Mutating an antibody Fv against a Bacteroidota ferredoxin-type protein

The target was a 2Fe-2S ferredoxin-type domain-containing protein from Bacteroidota. The site was made mostly of loops, with a stretch rich in cysteine and glycine flanked by hydrophobic and charged side chains.

Target sequence: MNMKEKNPPTEAEKLDSVQVTLTLNGNTKHIQWNKQMPLLDAILNAGIDVPYSCCRGNCGTCVCKLEEGEVRLRRNFVLSEIHLRQGLILACVSAPISKSIKINYDQLY

Starting antibody Fv: VH: QVQLVQSGAEVKKPGSSVKVSCKASGYTFSRHRMSWVRQAPGQGLEWIGGIVPVIDFANYNAKFQGRVTITVDKSTTTAYMELSSLRSEDTAVYFCARESGHGGAGNLDVWGQGTTVTVSS VL: DIQMTQSPSSLSASVGDRVTITCKASQSVGSMLAWYQQKPGKAPKFLIYAASKNGSGVPDRFSGSGSGTDFTLTISSLQPEDFATYFCQQFEDIQYTFGQGTKLEIK

Predicted complex (target, then binder):
Amino acid sequence: MNMKEKNPPTEAEKLDSVQVTLTLNGNTKHIQWNKQMPLLDAILNAGIDVPYSCCRGNCGTCVCKLEEGEVRLRRNFVLSEIHLRQGLILACVSAPISKSIKINYDQLY
Amino acid sequence: QVQLVQSGAEVKKPGSSVKVSCKASGYTFSRHRMSWVRQAPGQGLEWIGGIVPVIDFANYNAKFQGRVTITVDKSTTTAYMELSSLRSEDTAVYFCARESGHGGAGNLDVWGQGTTVTVSS
Amino acid sequence: DIQMTQSPSSLSASVGDRVTITCKASQSVGSMLAWYQQKPGKAPKFLIYAASKNGSGVPDRFSGSGSGTDFTLTISSLQPEDFATYFCQQFEDIQYTFGQGTKLEIK
């Protein structure tokens, strides 16, 4: 499928976005994640109230669990190798790799 | 129903250490960052540091870096703040406070009753 | 660190008065600002989050406004239980800082 027509931002954005399934307070929500922004920004733009503070990867407040898919952390001063192997990510500095991800704010272990 | 209960008052000599506890109940302890704030007599509020329990990661006010350690025991839902090399100017009431999930994490929506630490010779 | 400066440092008012307390940040904090009420010998009480939203159980006579560097707490009709010290706090940066406080006294 040719997704890089120069063009209607709406169409290109739909084809160039990541599908996010998010669990928060026992509820499942579905949002589209524009690759031009960190994961946290996409969640907040969808009106979902999740924890954050520094937004720079320095405090750990934006931590959540990545259950499916892959992201890249642009910065990480907080999560150890063990945390990363457990699937923990920092939403505020997460950049997309996969076309869809599942994240969980309720069960981080 | 959300409650933070702190340990009792302490009288300490200069150069010693104090460790204050904060027992949390009524909420999912691991999902909320816990901060510590102090107030010297007649003075304002000063943030000491905070901890994200699920990842056991603490940040500190640079003023206290090297003298303060904040920890948690997730099994007892208790936070601790230890301040070493005490000086008379460390005399204050020390509060634990839970960070809210509304509008960002840094809003301190539930506070402990405070623990008075007096440092005197 | 982001410096938070409150005005006035103290004020006297009567029951029923409308009072305003201001808080100025040394750099923009967006809407990442909270207000607290503290009575003598007690822990601070959470009033306002995100600059303008009332915490649970906070009476409608309390309101917050502002964004960026300039913020205001307003009590529209002062009640006897409102005599206390009020603090603003920024949380845009992880190095949380508080204003020095505004003491509101009964006239």
């Amino acid at each position: 499928m040719n997704m890089k027509e120069k063009n209607p931002p709406t169409e290109a954005e739909k084809l160039d976005s990541v599908q996010v399934t998010l669990t928060l307070n026992g509820n499942t929500k579905h949002i589209q994640w524009n690759k031009q922004m960190p994961l946290l920004d996409a969640i907040l733009n969808a009106g979902i109230d999740v924890p954050y503070s520094c937004c720079r990867g320095n405090c750990g407040t934006c931590v959540c669990k990545l259950e499916e898919g892959e992201v890249r952390l642009r910065r990480n001063f907080v999560l150890s190798e063990i945390h990363l192997r457990q699937g923990l990510i920092l939403a505020c500095v997460s950049a997309p790799i996969s076309k869809s991800i599942k994240i969980n704010y309720d069960q981080l272990y | 129903q959300v409650q933070l209960v702190q340990s009792g008052a302490e009288v300490k000599k200069p150069g010693s250490s104090v460790k204050v506890s904060c027992k949390a109940s009524g909420y999912t302890f691991s999902r909320h960052r816990m901060s510590w704030v102090r107030q010297a007599p007649g003075q304002g509020l000063e943030w000491i540091g905070g901890i994200v329990p699920v990842i056991d990661f603490a940040n500190y006010n640079a003023k206290f870096q090297g003298r303060v350690t904040i920890t948690v025991d997730k099994s007892t839902t208790t936070a601790y703040m230890e301040l070493s090399s005490l000086r008379s100017e460390d005399t204050a009431v020390y509060f634990c406070a839970r960070e809210s999930g509304h509008g960002g994490a840094g809003n301190l929506d539930v506070w402990g009753q405070g623990t008075t630490v007096t440092v005197s010779s | 660190d982001i410096q938070m400066t409150q005005s006035p440092s103290s004020l006297s008012a009567s029951v029923g008065d409308r009072v305003t307390i201001t808080c100025k940040a040394s750099q923009s904090v967006g809407s990442m600002l909270a207000w607290y009420q503290q009575k003598p010998g007690k822990a601070p009480k959470f009033l306002i989050y995100a600059a303008s939203k009332n915490g649970s159980g906070v009476p409608d006579r309390f309101s917050g406004s502002g964004s960026g560097t300039d913020f205001t707490l307003t009590i529209s009709s002062l009640q006897p239980e409102d005599f206390a010290t009020y603090f603003c706090q920024q949380f845009e940066d992880i190095q949380y800082t508080f204003g020095q406080g505004t003491k509101l006294e009964i006239k």

Residues are numbered sequentially along each chain, not by an antibody scheme. Every structure and binding outcome described here was computed rather than measured.

In the starting model, heavy-chain R31 hydrogen-bonded to target N25 and formed a salt bridge with target D106. Heavy-chain V52, V54, I55 and F57 in CDR-H2 covered target C59, G60, V78, L79, H83, L108 and Y109, while CDR-H3 hydrogen-bonded to target D49 and Y52. Light-chain E92 paired with target R56.

Round 1, heavy-chain R33I + V54G, was predicted to be strongly deleterious. R33 in CDR-H1 had grazed target T61, and V54 had rested on target L108 and Y109. The mutations removed a charge and a hydrophobic side chain, but the variant could not be placed reliably, leaving no new contacts to examine.

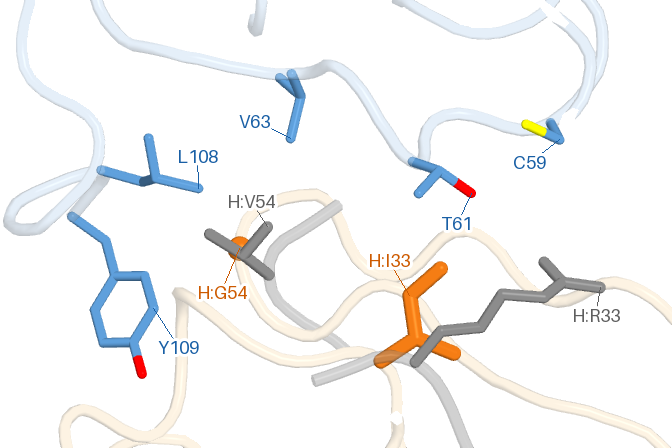
Heavy-chain R33I + V54G near target C59, T61, L108 and Y109, with old side chains gray, new ones orange and target residues blue. In every panel, a dashed line is a polar contact in that particular model; the text goes by what most predictions agree on, which may be fewer bonds.

In round 2, heavy-chain R31Y + V54L made the modelled interface deteriorate sharply. No dependable pose emerged. Tyrosine could not reproduce the salt bridge to target D106, and leucine may have fitted less well against target L108 and Y109, but the two effects were not separated.

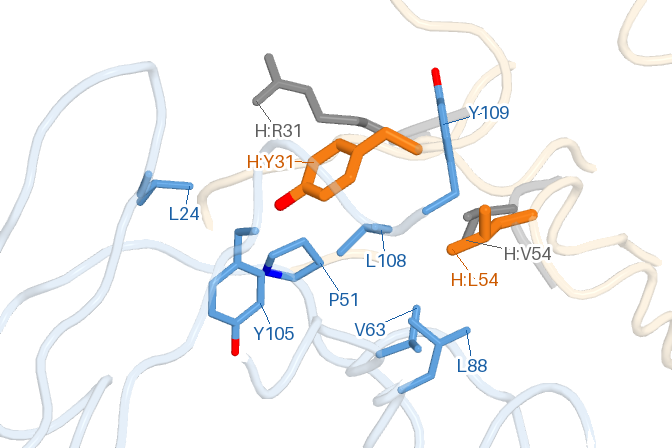
Heavy-chain R31Y + V54L near target Y105, L108 and Y109.

Round 3 combined heavy-chain R31G + F57Y + N59Q and was also predicted to be highly deleterious. Besides removing the arginine, it altered F57, which had lain against target C59 and V78, and N59, which had bonded to the backbone of target N58. The variant's position was too uncertain to interpret, and the starting Fv remained the working design.

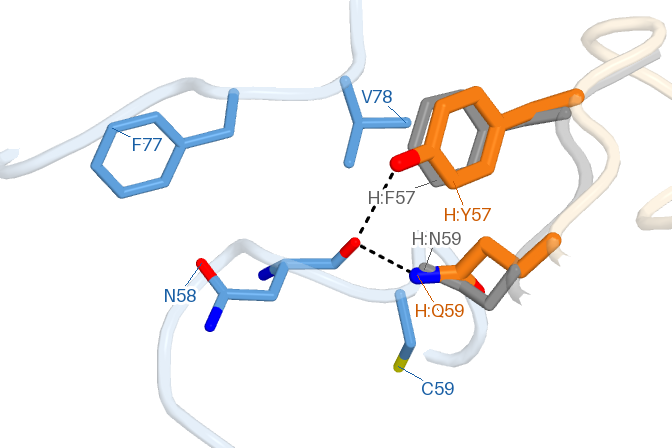
Heavy-chain F57Y + N59Q near target N58, C59, F77 and V78.

Heavy-chain G101L, in round 4, was predicted to be beneficial. This CDR-H3 glycine had only brushed target D49, whereas leucine settled against target P51. A proline ring offers a nonpolar surface, so the added hydrophobic contact plausibly explained the gain. The mutation entered the working design.

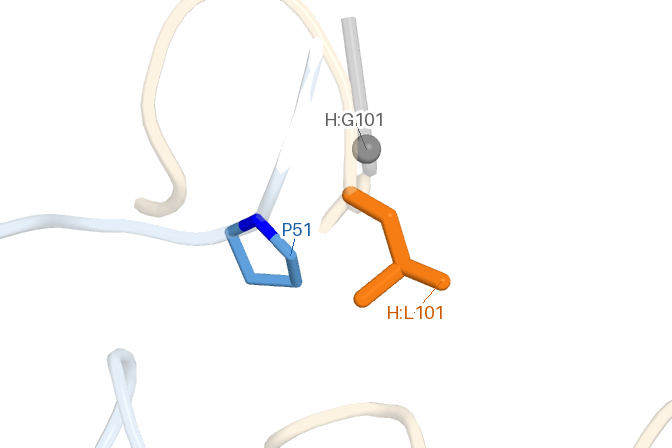
Heavy-chain G101L beside target P51.

With heavy-chain G103Y in round 5, the modelled interface deteriorated. Glycine had sat at the edge of target D49 and Y52, and tyrosine found no stable partner. The pose shifted and heavy-chain H102 lost its hydrogen bond and packing with target D49, suggesting that the ring disturbed the loop without offering anything in return.

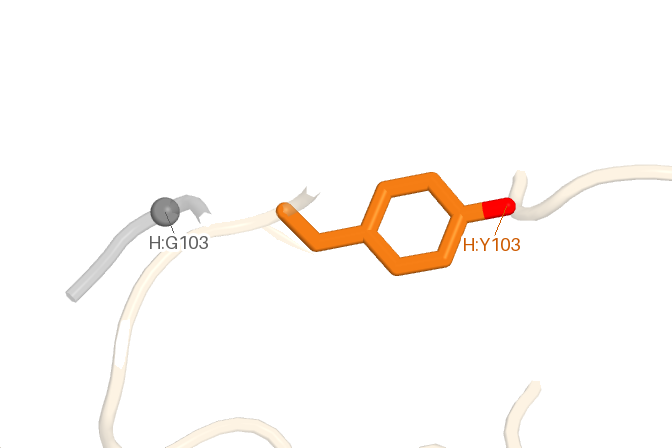
Heavy-chain G103Y, with no target residue close enough to be drawn.

Round 6, heavy-chain I55V + L101D, was predicted to be strongly deleterious. Valine still met target L79 and H83, but exchanged target G60 for V78 and lacked the backbone hydrogen bond to H83. Aspartate gave up the packing against target P51, and heavy-chain H102 lost its bond to target D49. A carboxylate was probably ill suited to that nonpolar spot near an acidic residue, although either mutation could have contributed.

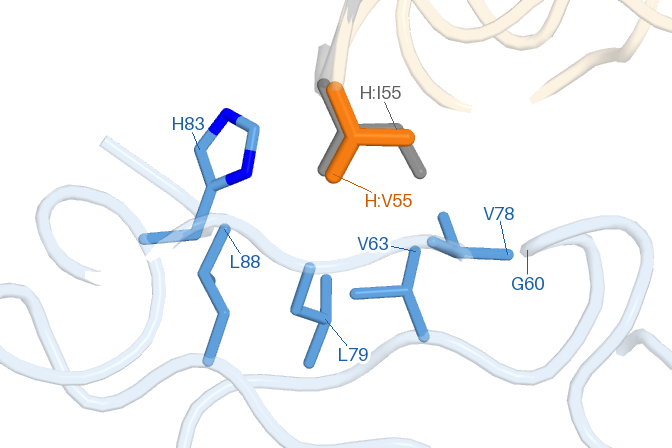
Heavy-chain I55V among target G60, V78, L79 and H83.

In round 7, heavy-chain N59Y + light-chain M32L caused the modelled interface to deteriorate. Tyrosine leaned on target C59, which asparagine had only skimmed, while leucine in CDR-L1 lost methionine's faint contact with target Y52. These small changes did not clearly explain the result.

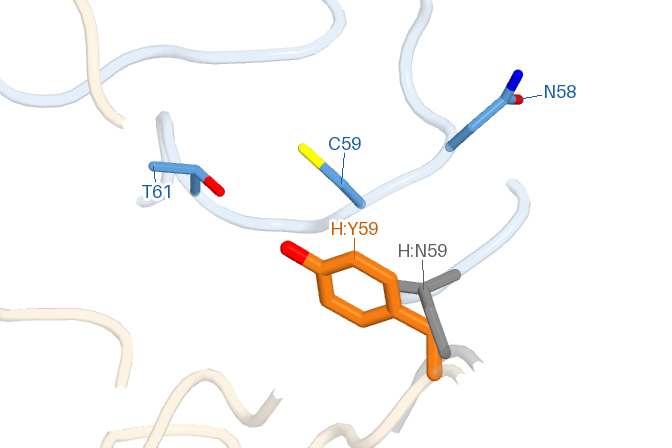
Heavy-chain N59Y near target N58, C59 and T61.

The prediction for round 8, heavy-chain R31N + N59Q, was strongly deleterious. The shorter asparagine lost arginine's hydrogen bond to target N25 and only grazed target Y105, D106 and L108. Glutamine stayed as loosely engaged with target N58 and C59 as its predecessor, and light-chain I94 came away from target C59.

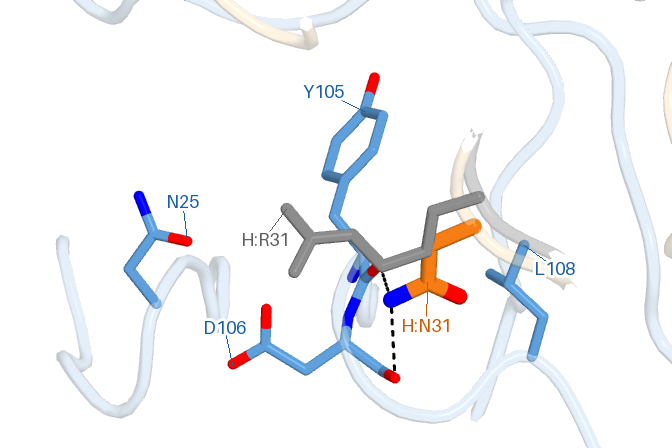
Heavy-chain R31N near target N25, Y105, D106 and L108.

Round 9 tested heavy-chain R33V alone, and it was predicted to be severely deleterious. Arginine had made only marginal contact with target C59 and T61, yet with valine no reliable pose was found. Its length or charge may have mattered in ways those contacts did not reveal. A lightly engaged residue is not necessarily free to change.

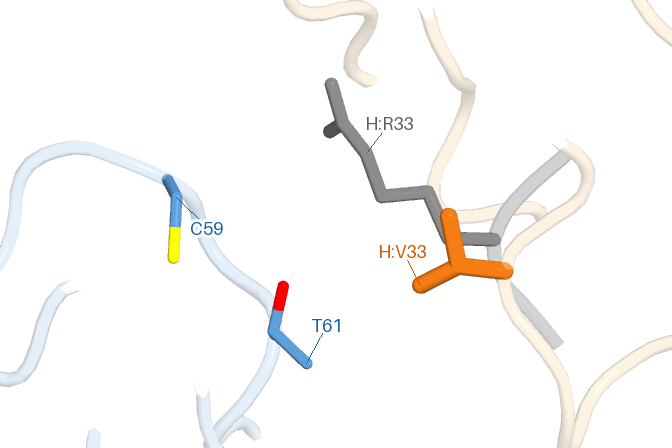
Heavy-chain R33V near target C59 and T61.

Heavy-chain I55Y + N59Q + G104V, in round 10, made the modelled interface deteriorate greatly. Isoleucine had nestled against target G60, L79 and H83, whereas the other two positions had been peripheral. Crowding by tyrosine or the loss of glycine's flexibility could have been responsible, but there was no trustworthy pose in which to check.

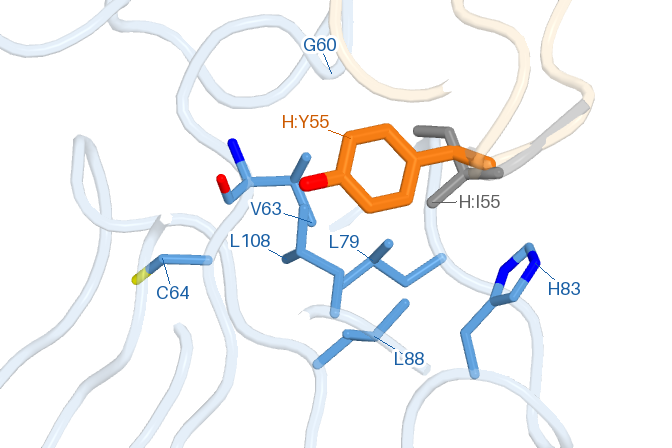
Heavy-chain I55Y, laid onto the earlier design's pose, near target G60, V63, L79 and H83.

In round 11, heavy-chain R31Q was predicted to be deleterious. Glutamine kept the hydrogen bond to target N25 and added one to target D106, and heavy-chain V52 gained packing against target G60. The contacts therefore did not account for the loss, which hinted that arginine's charge or reach mattered. The working design still carried only heavy-chain G101L.

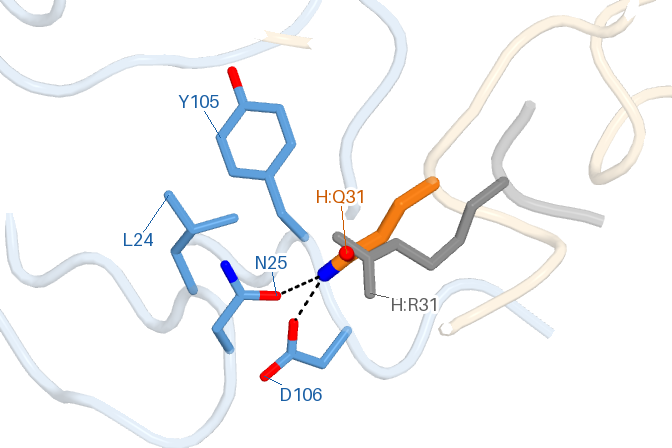
Heavy-chain R31Q near target L24, N25, Y105 and D106.

Round 12 brought heavy-chain V52L + H102G, and the modelled interface improved. Leucine lay against target G60, which valine had scarcely reached in the working design, while glycine surrendered histidine's hydrogen bond and packing with target D49. Heavy-chain I55 left target G60, and heavy-chain R33 now packed against target C59 and hydrogen-bonded to its backbone and to target T61. Closer engagement of this target loop may have outweighed the losses. Both mutations were carried forward, with their separate effects unknown.

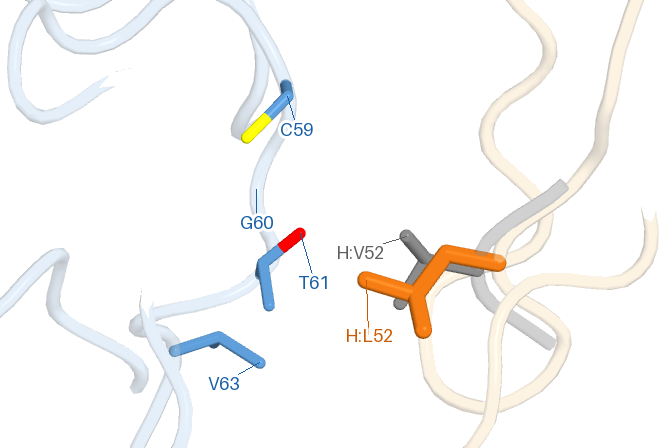
Heavy-chain V52L near target C59, G60, T61 and V63.

Heavy-chain R33F + G103E, in round 13, was predicted to be strongly deleterious. Phenylalanine could not supply arginine's hydrogen bonds and merely brushed target C59. The glutamate's backbone bonded to target Y52 and heavy-chain R31 gained contacts, but heavy-chain I55, L101 and A105 lost interactions with target L79, P51 and Y52, respectively. The result fitted the earlier hydrophobic replacements of heavy-chain R33, though glutamate may have shared the blame.

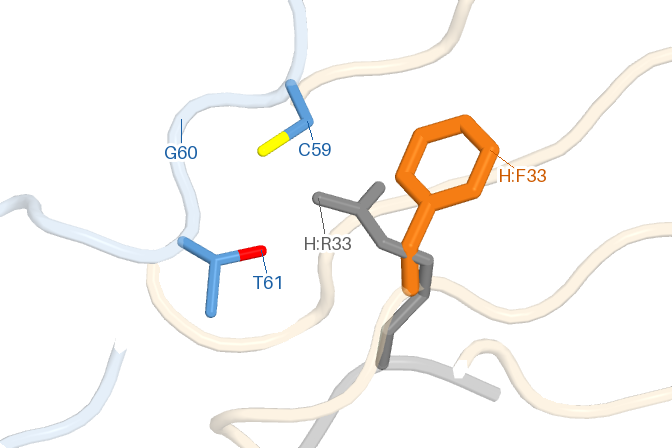
Heavy-chain R33F near target C59, G60 and T61.

In round 14, heavy-chain H32R + G106L + light-chain I94Y was predicted to be beneficial. Leucine covered target S53 and C54, where glycine had made no lasting contact. Neither residue at heavy-chain position 32 engaged the target steadily, and the light-chain tyrosine traded packing against target C59 for glancing contact with target N58 and F77.

The pose shifted as well. The backbones of heavy-chain S100 and G104 bonded to target S53, and that of heavy-chain G102 to target Y52, while heavy-chain R33 lost its hydrogen bonds and heavy-chain I55 left target L79. A closer CDR-H3 fit was a plausible cause of the gain, but no single mutation could be credited. All three joined the working design.

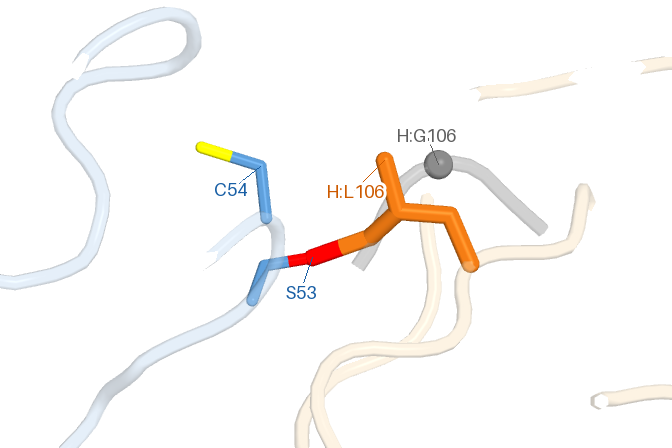
Heavy-chain G106L beside target S53 and C54, with the old binder laid onto the new pose.

With heavy-chain G103P + A105G in round 15, the modelled interface improved. Proline rested against target Y52 in place of glycine's backbone hydrogen bond, and heavy-chain position 105 stayed at the fringe of target S53. Light-chain Y94 gained packing with target C54, while heavy-chain G104 lost its bond to target S53. Unlike the tyrosine and glutamate tried in the earlier pose, proline restricts the backbone and may have steadied a suitable turn. The pair was kept.

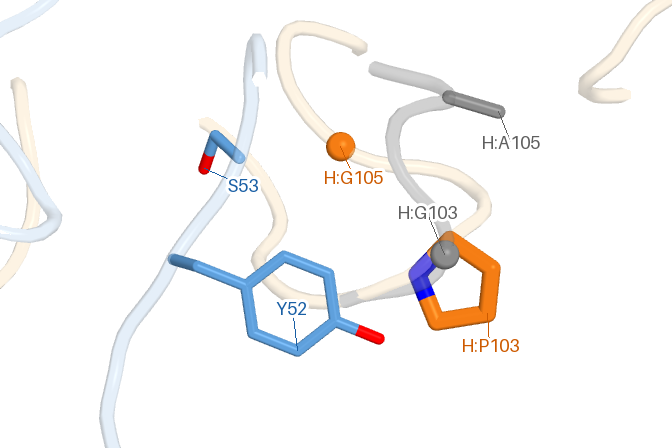
Heavy-chain G103P + A105G beside target Y52 and S53.

Round 16, heavy-chain I55L + L101Q + G102Y, was predicted to be deleterious. Leucine added packing with target L79 and H83, and glutamine with target T61, but tyrosine lost glycine's backbone bond to target Y52. Heavy-chain P103 also stopped packing against target Y52, as did heavy-chain L106 and light-chain Y94 against target C54. The local gains apparently did not compensate for loosening the neighbouring contacts, and the mutations were dropped.

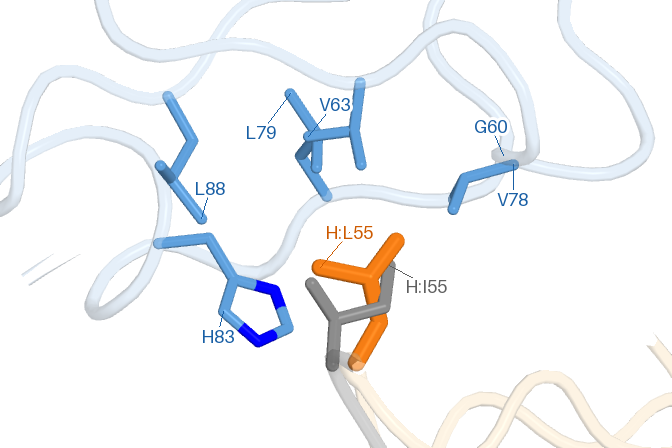
Heavy-chain I55L among target V63, L79 and H83.

The best design was thus the one from round 15, predicted to be far better than the start and modelled with a confident interface. It carried heavy-chain H32R + V52L + G101L + H102G + G103P + A105G + G106L and light-chain I94Y.

Final sequence: VH: QVQLVQSGAEVKKPGSSVKVSCKASGYTFSRRRMSWVRQAPGQGLEWIGGILPVIDFANYNAKFQGRVTITVDKSTTTAYMELSSLRSEDTAVYFCARESLGPGGLNLDVWGQGTTVTVSS VL: DIQMTQSPSSLSASVGDRVTITCKASQSVGSMLAWYQQKPGKAPKFLIYAASKNGSGVPDRFSGSGSGTDFTLTISSLQPEDFATYFCQQFEDYQYTFGQGTKLEIK

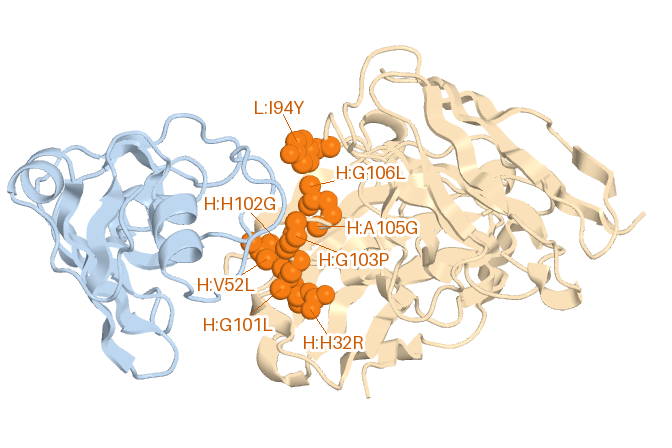
The whole final complex, with the target pale blue, the binder pale orange and side chains that differ from the start as orange spheres.

Overall, the predictions favored a CDR-H3 that followed target Y52, S53 and C54 closely. Heavy-chain S100 and G102 supplied backbone hydrogen bonds, and heavy-chain P103 and L106 supplied nonpolar packing. Leucine was favored over glycine at heavy-chain position 101, although its contacts were light in the final pose. In CDR-H2, the favored design placed hydrophobic L52, I55 and F57 against target G60, V63 and V78, respectively, with the backbone of heavy-chain V54 bonded to target Y109. Acidic light-chain E92 met target R56, and aromatic light-chain Y94 lay against target C54 and N58.

The predictions also favored keeping arginine at heavy-chain position 31, bonded to the backbone of target T61 and V63, and at position 33, against target C59. Every variant replacing either fared worse, including single mutations. They argued against tyrosine at heavy-chain position 103 in the earlier pose and, less certainly because the mutations came in combinations, against polar residues at heavy-chain position 101, bulk at 102 and replacements at 54, 55 or 59.